Scientist: The target is a carrier domain-containing protein from Caulobacteraceae, possibly just one domain of it: MIAEQRRAACDPRIDGIVQGLLAKRGRPAVTDLDQDLNEAGLTSVDMVNLMLAVEGEFDIEIPAALMKPEHFRTLRAIEALVAKVTAA

The starting binder is a nanobody, numbered sequentially along its chain: QVQLVQSGGGLVQAGGSLRLSCAASVRDIIIDIMGWYRQAPGKQRELVADISYGGSTNYADSGKGRFTISRDNAKNTVYLQMNRLKPEDTAVYYCHALWDDGGPDFAWGQGTQVTVSS

Predicted structure:
Amino acid sequence: MIAEQRRAACDPRIDGIVQGLLAKRGRPAVTDLDQDLNEAGLTSVDMVNLMLAVEGEFDIEIPAALMKPEHFRTLRAIEALVAKVTAA
Amino acid sequence: QVQLVQSGGGLVQAGGSLRLSCAASVRDIIIDIMGWYRQAPGKQRELVADISYGGSTNYADSGKGRFTISRDNAKNTVYLQMNRLKPEDTAVYYCHALWDDGGPDFAWGQGTQVTVSS
Repeated sequence: MIAEQRRAACDPRIDGIVQGLLAKRGRPAVTDLDQDLNEAGLTSVDMVNLMLAVEGEFDIEIPAALMKPEHFRTLRAIEALVAKVTAA
Repeated sequence: QVQLVQSGGGLVQAGGSLRLSCAASVRDIIIDIMGWYRQAPGKQRELVADISYGGSTNYADSGKGRFTISRDNAKNTVYLQMNRLKPEDTAVYYCHALWDDGGPDFAWGQGTQVTVSS
């Protein structure tokens, strides 16, 4: 069995946060950057925890205008959000 | 589109009390969880307490025994009674609301300053 290769496709900090939340729910790891994380098993509570973990991990404050579910629905969206906030 | 309107912050002496309120502007939506986070200077935003629609509560250790969360489902309003306040409770307090209506959704209040002087 080949382990899923995720480090090249996603920031390991974002990946670690998301996979940790999925593991707490007993859900398998997500390897598709475009997989809807709610469909993968994350709840609304998990989305809040994800948001706060991202702020802590990257030492950023996400603007209120960007604190919307669409920015946290996939690994790709989260990575894009972090890039946008850190580039500003 | 849900807006959260916060009230009740301010300056208080150590040992004092404050009551925070947060009303959600909703129509025809059940808000699954309402609650409070806080962010002190130089620290990350942390949970203070939350409460489910059915009344189940969850408290962070920092305020356990001193803080009481409640909600009025008819008004979509959550309250945080904070007693025996300490200077370390000084923070911006943020109301939050979570629901699942066609997918996960959430809202945050704009924050209210609570300052506890020694």

Where does it sit?

Colleague: The structures and binding outcomes here are all predictions, not measurements. It covers a mostly helical patch, with CDR3 residues Leu98, Pro104 and Phe106 around target Ser44, Met47, Val48 and Met51. Its framework residues Tyr37, Arg45 and Trp108 together cover target Val48, Met51, Leu52 and Met67.

Scientist: Binder Ile33, in CDR1, grazes target Val45, while Phe106 rests on target Met47, Met51, Met67, Lys68 and Pro69. What's the verdict on Ile33Arg/Phe106His?

Colleague: Unfavourable, with weaker predicted binding and no reliable pose. Histidine may be too polar for those methionines, though the arginine could also be responsible.

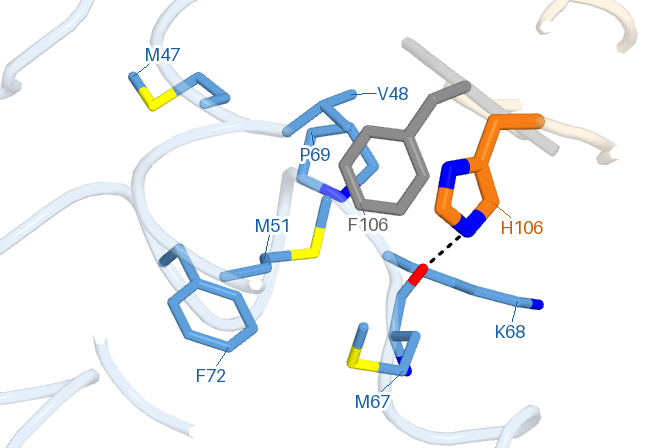
Phe106His near target Met47, Met51 and Met67, with the old side chain gray, the new one orange and target residues blue. The close-ups each come from a single predicted structure, whose polar contacts are dashed; only those that persist from model to model count as bonds in the text.

Scientist: Binder Asp105, in CDR3, brushes target Ser44 and Pro69. Would you expect Asp105Ile/Phe106Arg, which also replaces the ring on the methionines, to loosen the hold?

Colleague: Yes, the predicted hold loosens, and the placement is uncertain. A charge on that greasy patch is a plausible cause, but the mutations aren't separated.

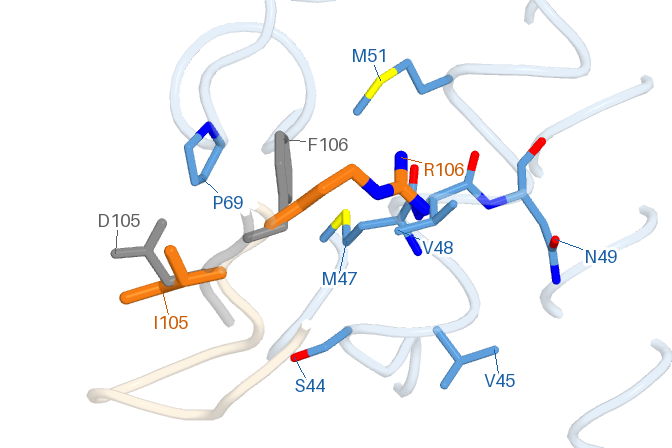
Asp105Ile/Phe106Arg laid onto the earlier pose, near target Ser44, Met47 and Met51.

Scientist: Binder Leu98 lies against target Ser44, Val45 and Val48, and Asp105 makes only glancing contact. Is Leu98Tyr/Asp105Glu harmful or helpful?

Colleague: Harmful, apparently: no dependable complex is predicted. Tyrosine may crowd the target helix, while glutamate only lengthens an existing acid.

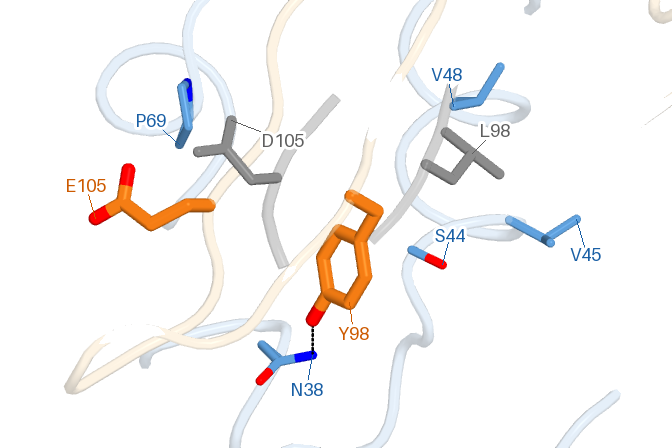
Leu98Tyr/Asp105Glu near target Ser44, Val45, Val48 and Pro69.

Scientist: Binder Pro104 touches target Asn38, Ser44 and Met47. What's the verdict on Pro104Ala?

Colleague: Favourable: predicted binding improves, making this the running best. Ala104 sits against target Asn38, Thr43 and Ser44, and its backbone hydrogen-bonds to Asn38. Binder Asp100, in CDR3, gains hydrogen bonds to target Ser44, and framework Gln39 reaches target Glu61. Removing proline frees a backbone NH and relaxes the loop, which probably helps it settle.

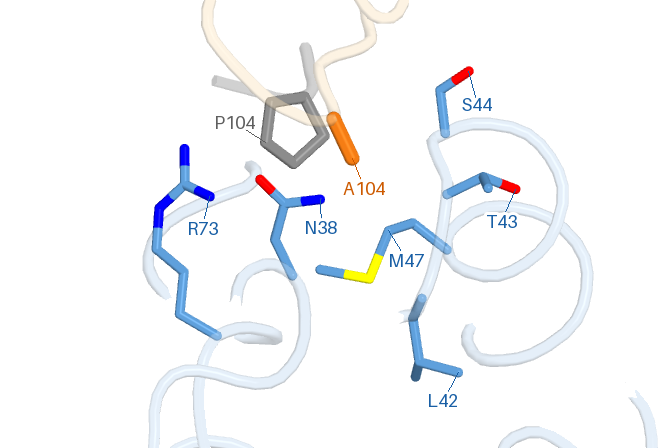
Pro104Ala near target Asn38, Thr43 and Ser44.

Scientist: Would you expect Asp100Gln/Ala104His, replacing the partners of target Ser44 and Asn38, to loosen the hold?

Colleague: Yes, the modelled hold loosens greatly, with no trustworthy pose. Glutamine removes the charge beside Ser44 and histidine adds bulk in a close fit; either could matter.

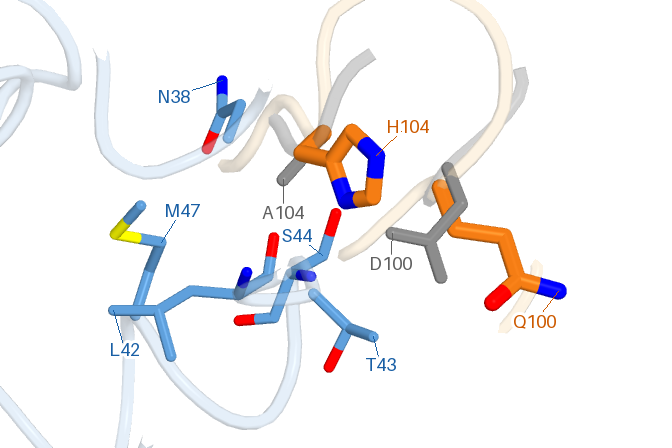
Asp100Gln/Ala104His near target Asn38, Thr43 and Ser44.

Scientist: Ala104 adjoins target Asn38, and Phe106 covers the methionines. Is Ala104Thr/Phe106Leu harmful or helpful?

Colleague: Very harmful, by the prediction, and the pose is unresolved. Leucine stays hydrophobic, so polarity at 106 can't explain this. Threonine's branch may fit poorly, or leucine's shape may.

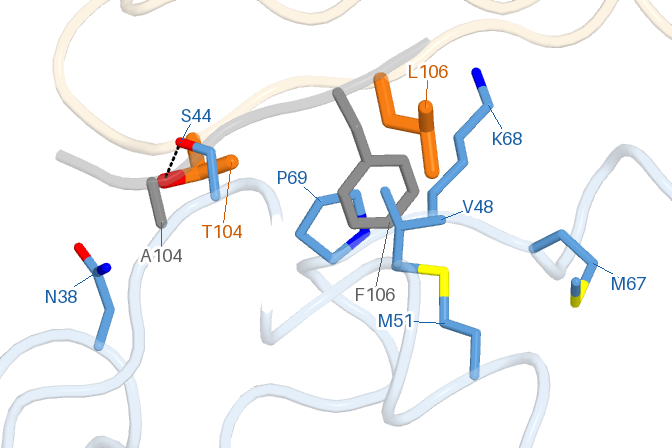
Ala104Thr/Phe106Leu near target Asn38, Ser44, Met51 and Met67.

Scientist: Asp100 bonds to target Ser44, and binder Gly103, also in CDR3, skims target Asn38. What's the verdict on Asp100Ser/Gly103Asn?

Colleague: Unfavourable, with weaker computed binding. Ser100 finds no lasting contact, and Asn103 still only skims Asn38. Binder Trp99 and Asp105 gain backbone bonds to Ser44, and binder His96 meets target Val48, but these seemingly don't replace the aspartate's bonds.

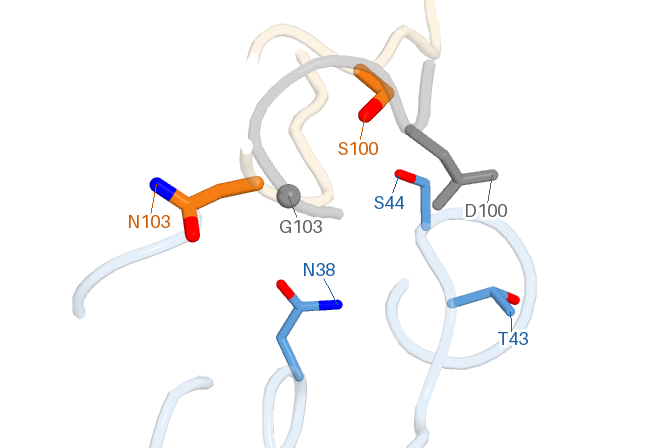
Asp100Ser/Gly103Asn near target Asn38, Thr43 and Ser44.

Scientist: Leu98 touches target Ser44, Val45 and Val48, and Asp100 bonds to Ser44. Would you expect Leu98Val/Asp100Glu to loosen the hold?

Colleague: No, the predicted hold is about the same, so the running best stays. Glu100 keeps both bonds to Ser44, while Val98 touches only that serine. Binder Trp99 and Asp105 add backbone bonds to it and Trp108 meets target Val48, though contacts with target Glu61 and Thr43 go. Leucine's full reach seems dispensable.

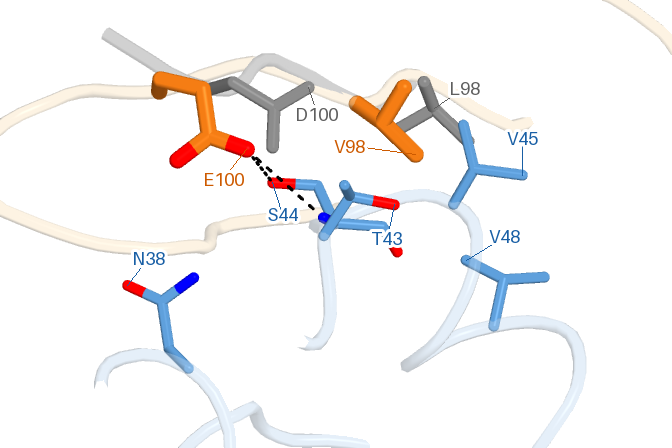
Leu98Val/Asp100Glu near target Ser44, Val45 and Val48.

Scientist: Leu98 faces the target's valines, and Ala104 its Asn38, Thr43 and Ser44. Is Leu98His/Ala104Gln harmful or helpful?

Colleague: Strongly harmful, apparently, with no convincing complex predicted. Both mutations bring polar bulk close to the target, so crowding at either is plausible.

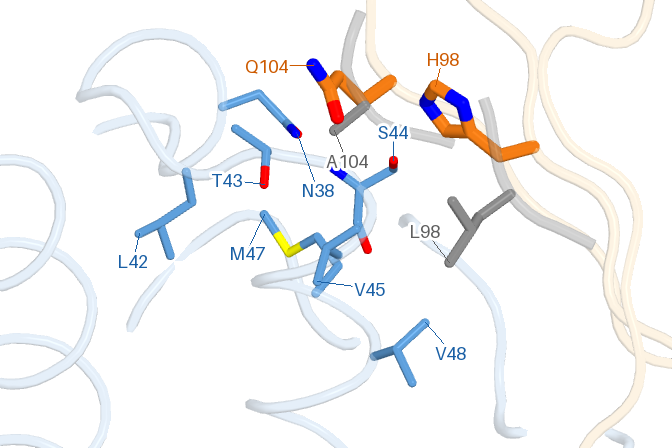
Leu98His/Ala104Gln near target Asn38, Ser44 and Val48.

Scientist: What's the verdict on Asp100Glu/Ala104Val, at the two residues bonded to target Ser44 and Asn38?

Colleague: Unfavourable: predicted binding weakens. Val104 touches target Asn38, Ser44 and Met47 but lacks the backbone bond, and Glu100 has no stable contact, although binder Tyr37 meets target Val48. Glutamate was tolerated alongside Val98, so I suspect Val104 shifts the loop.

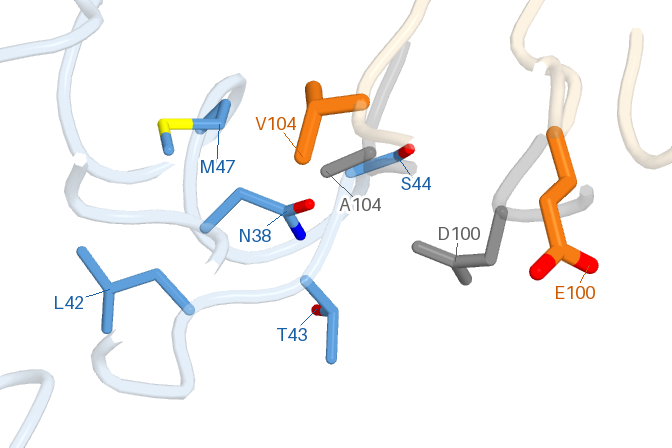
Asp100Glu/Ala104Val near target Asn38, Ser44 and Met47.

Scientist: Would you expect Ala104Tyr alone, against target Asn38, Thr43 and Ser44, to loosen the hold?

Colleague: Yes, the computed hold is far looser, and no pose is credible. This isolates position 104, where a large ring probably has no room.

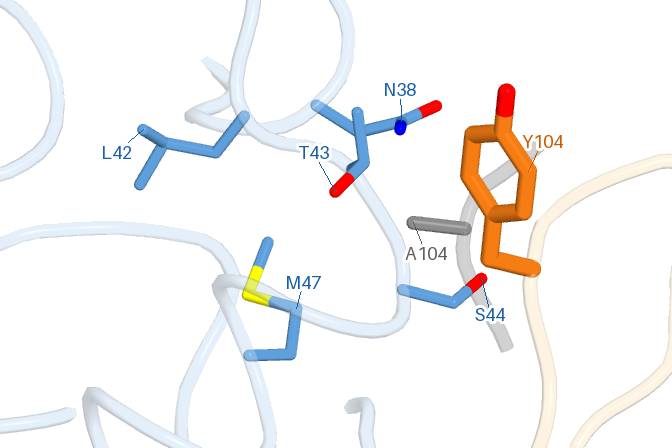
Ala104Tyr near target Asn38, Thr43, Ser44 and Met47.

Scientist: Asp100 bonds to both the backbone and side chain of target Ser44. Is Asp100Thr harmful or helpful?

Colleague: Very harmful, according to the prediction, which can't place the binder reliably. A short, neutral, branched side chain presumably can't stand in for the carboxylate.

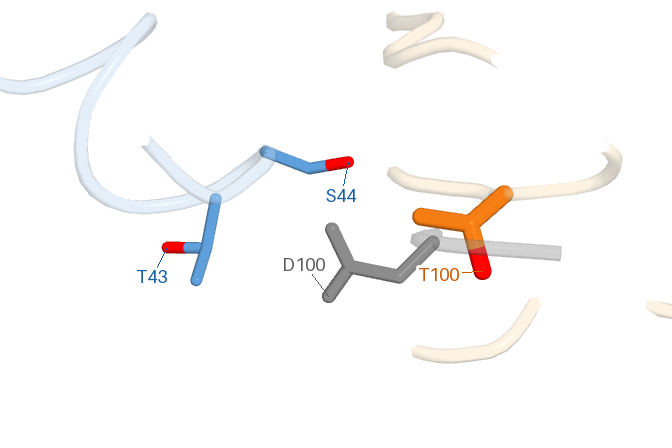
Asp100Thr near target Thr43 and Ser44.

Scientist: Gly103 hardly reaches target Asn38. What's the verdict on Gly103Val?

Colleague: Neutral. Predicted binding is essentially unchanged, and the running best stays. Valine also just grazes Asn38, suggesting spare room but little to grip nearby.

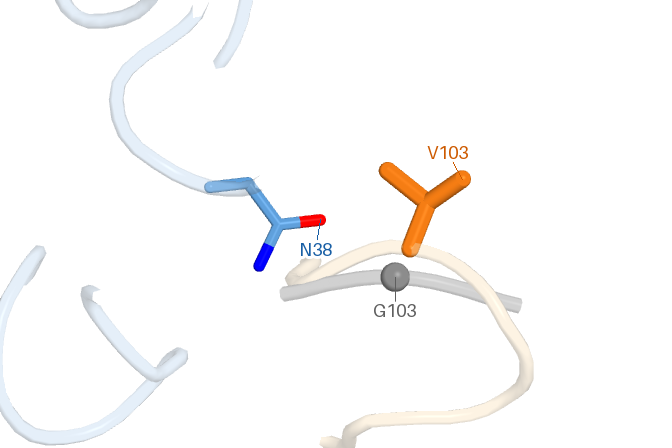
Gly103Val near target Asn38.

Scientist: Gly103 brushes target Asn38, and Asp105 target Ser44 and Pro69. Would you expect Gly103Arg/Asp105Glu to loosen the hold?

Colleague: No, the predicted hold tightens, and this becomes the running best. Arg103 forms a salt bridge with target Asp36 and lies against target Arg73, despite their like charges. Glu105 forms a salt bridge with Arg73 and a backbone bond to Ser44. Binder Tyr37 and Trp108 meet target Val48, while Asp100's bonds and Gln39's contact disappear. The longer side chains probably gain by reaching complementary charges, though neither earns the credit alone.

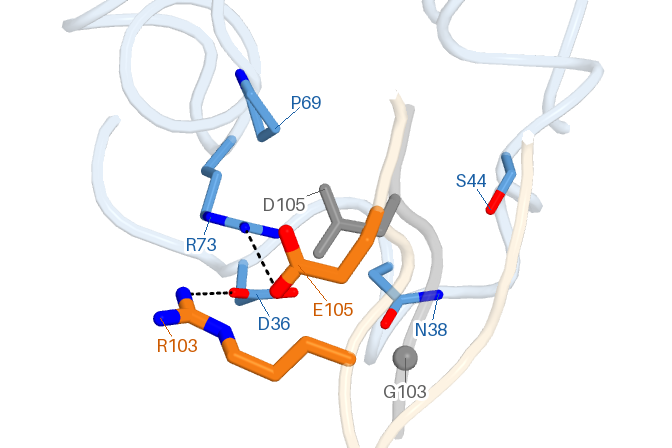
Gly103Arg/Asp105Glu near target Asp36, Ser44 and Arg73.

Scientist: Ala104 now makes backbone bonds to target Asn38 and Arg73, and Glu105 pairs with Arg73. Is Ala104Asn/Glu105Asn harmful or helpful?

Colleague: Harmful, apparently, for predicted binding. Asn104 hydrogen-bonds to target Asn38, Leu42, Thr43 and Ser44, but Asn105 only brushes Ser44, Pro69 and Arg73. The new bonds may not repay the lost salt bridge and the cost of burying a polar group.

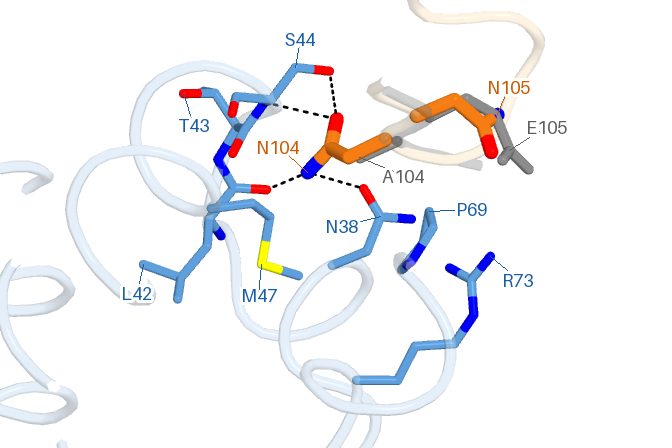
Ala104Asn/Glu105Asn near target Asn38, Ser44 and Arg73.

Scientist: Leu98 currently touches target Ser44 and Val45, while Phe106 spans target Met47, Met51, Met67, Lys68, Pro69 and Phe72. What's the verdict on Leu98Ser/Phe106Val?

Colleague: Favourable: modelled binding improves, giving a new running best. Ser98 touches only Ser44, and Val106 sits on target Met47, Val48 and Met51. Asp100 regains its bonds to Ser44, while binder Arg45 leaves target Met67 and Ala104 stops resting on Asn38. Two smaller side chains may let the loop seat better, but their contributions can't be separated.

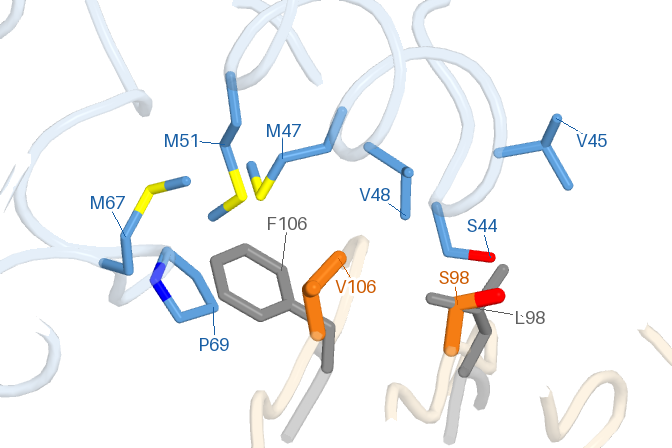
Leu98Ser/Phe106Val near target Ser44, Met47, Val48 and Met51.

Scientist: With Asp100 bonded to target Ser44 and Val106 on Met47, Val48 and Met51, would you expect Asp100Ser/Val106Glu to loosen the hold?

Colleague: Yes, the predicted hold loosens sharply, leaving no reliable pose. Removing the acid beside Ser44 and putting one on a hydrophobic patch are both likely to be costly.

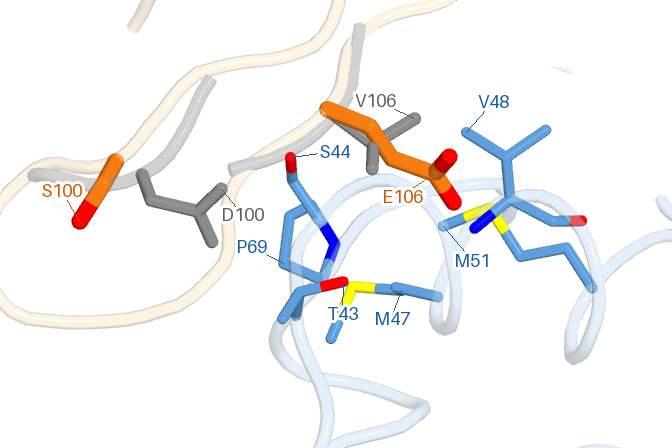
Asp100Ser/Val106Glu laid onto the earlier pose, near target Ser44, Met47, Val48 and Met51.

Scientist: Which candidate is best overall?

Colleague: The one carrying Leu98Ser/Gly103Arg/Pro104Ala/Asp105Glu/Phe106Val. Its interface is confidently modelled, and it is predicted to bind far better than the start: QVQLVQSGGGLVQAGGSLRLSCAASVRDIIIDIMGWYRQAPGKQRELVADISYGGSTNYADSGKGRFTISRDNAKNTVYLQMNRLKPEDTAVYYCHASWDDGRAEVAWGQGTQVTVSS

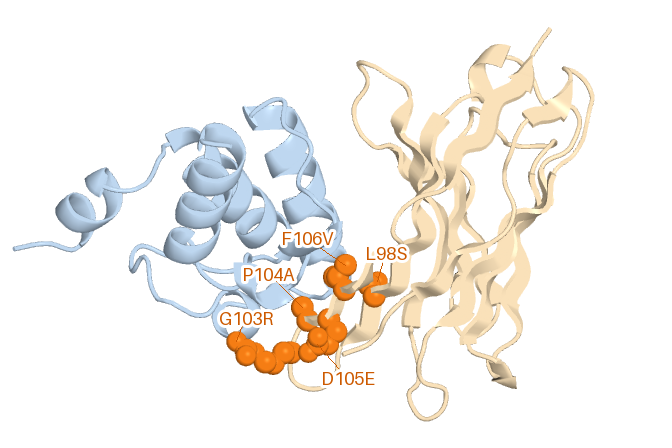
The final complex, with the target pale blue, the binder pale orange and the side chains that differ from the start as orange spheres.

Scientist: So what does this target want from a binder?

Colleague: The predictions favour hydrophobic cover for target Met47, Val48, Met51, Leu52 and Met67, supplied by binder Val106 and framework Tyr37 and Trp108. Around that, they favour matched charges: binder Arg103 with target Asp36, Glu105 with target Arg73, and framework Arg45 with target Glu55. Near target Ser44, they favour an acid at binder position 100, alanine at 104 and a small residue at 98.

They argue against bulk at 104 and losing the acid at 100. On evidence from paired mutations only, they also disfavour rings at 98, polar or charged residues at 106, and giving up the salt bridge at 105.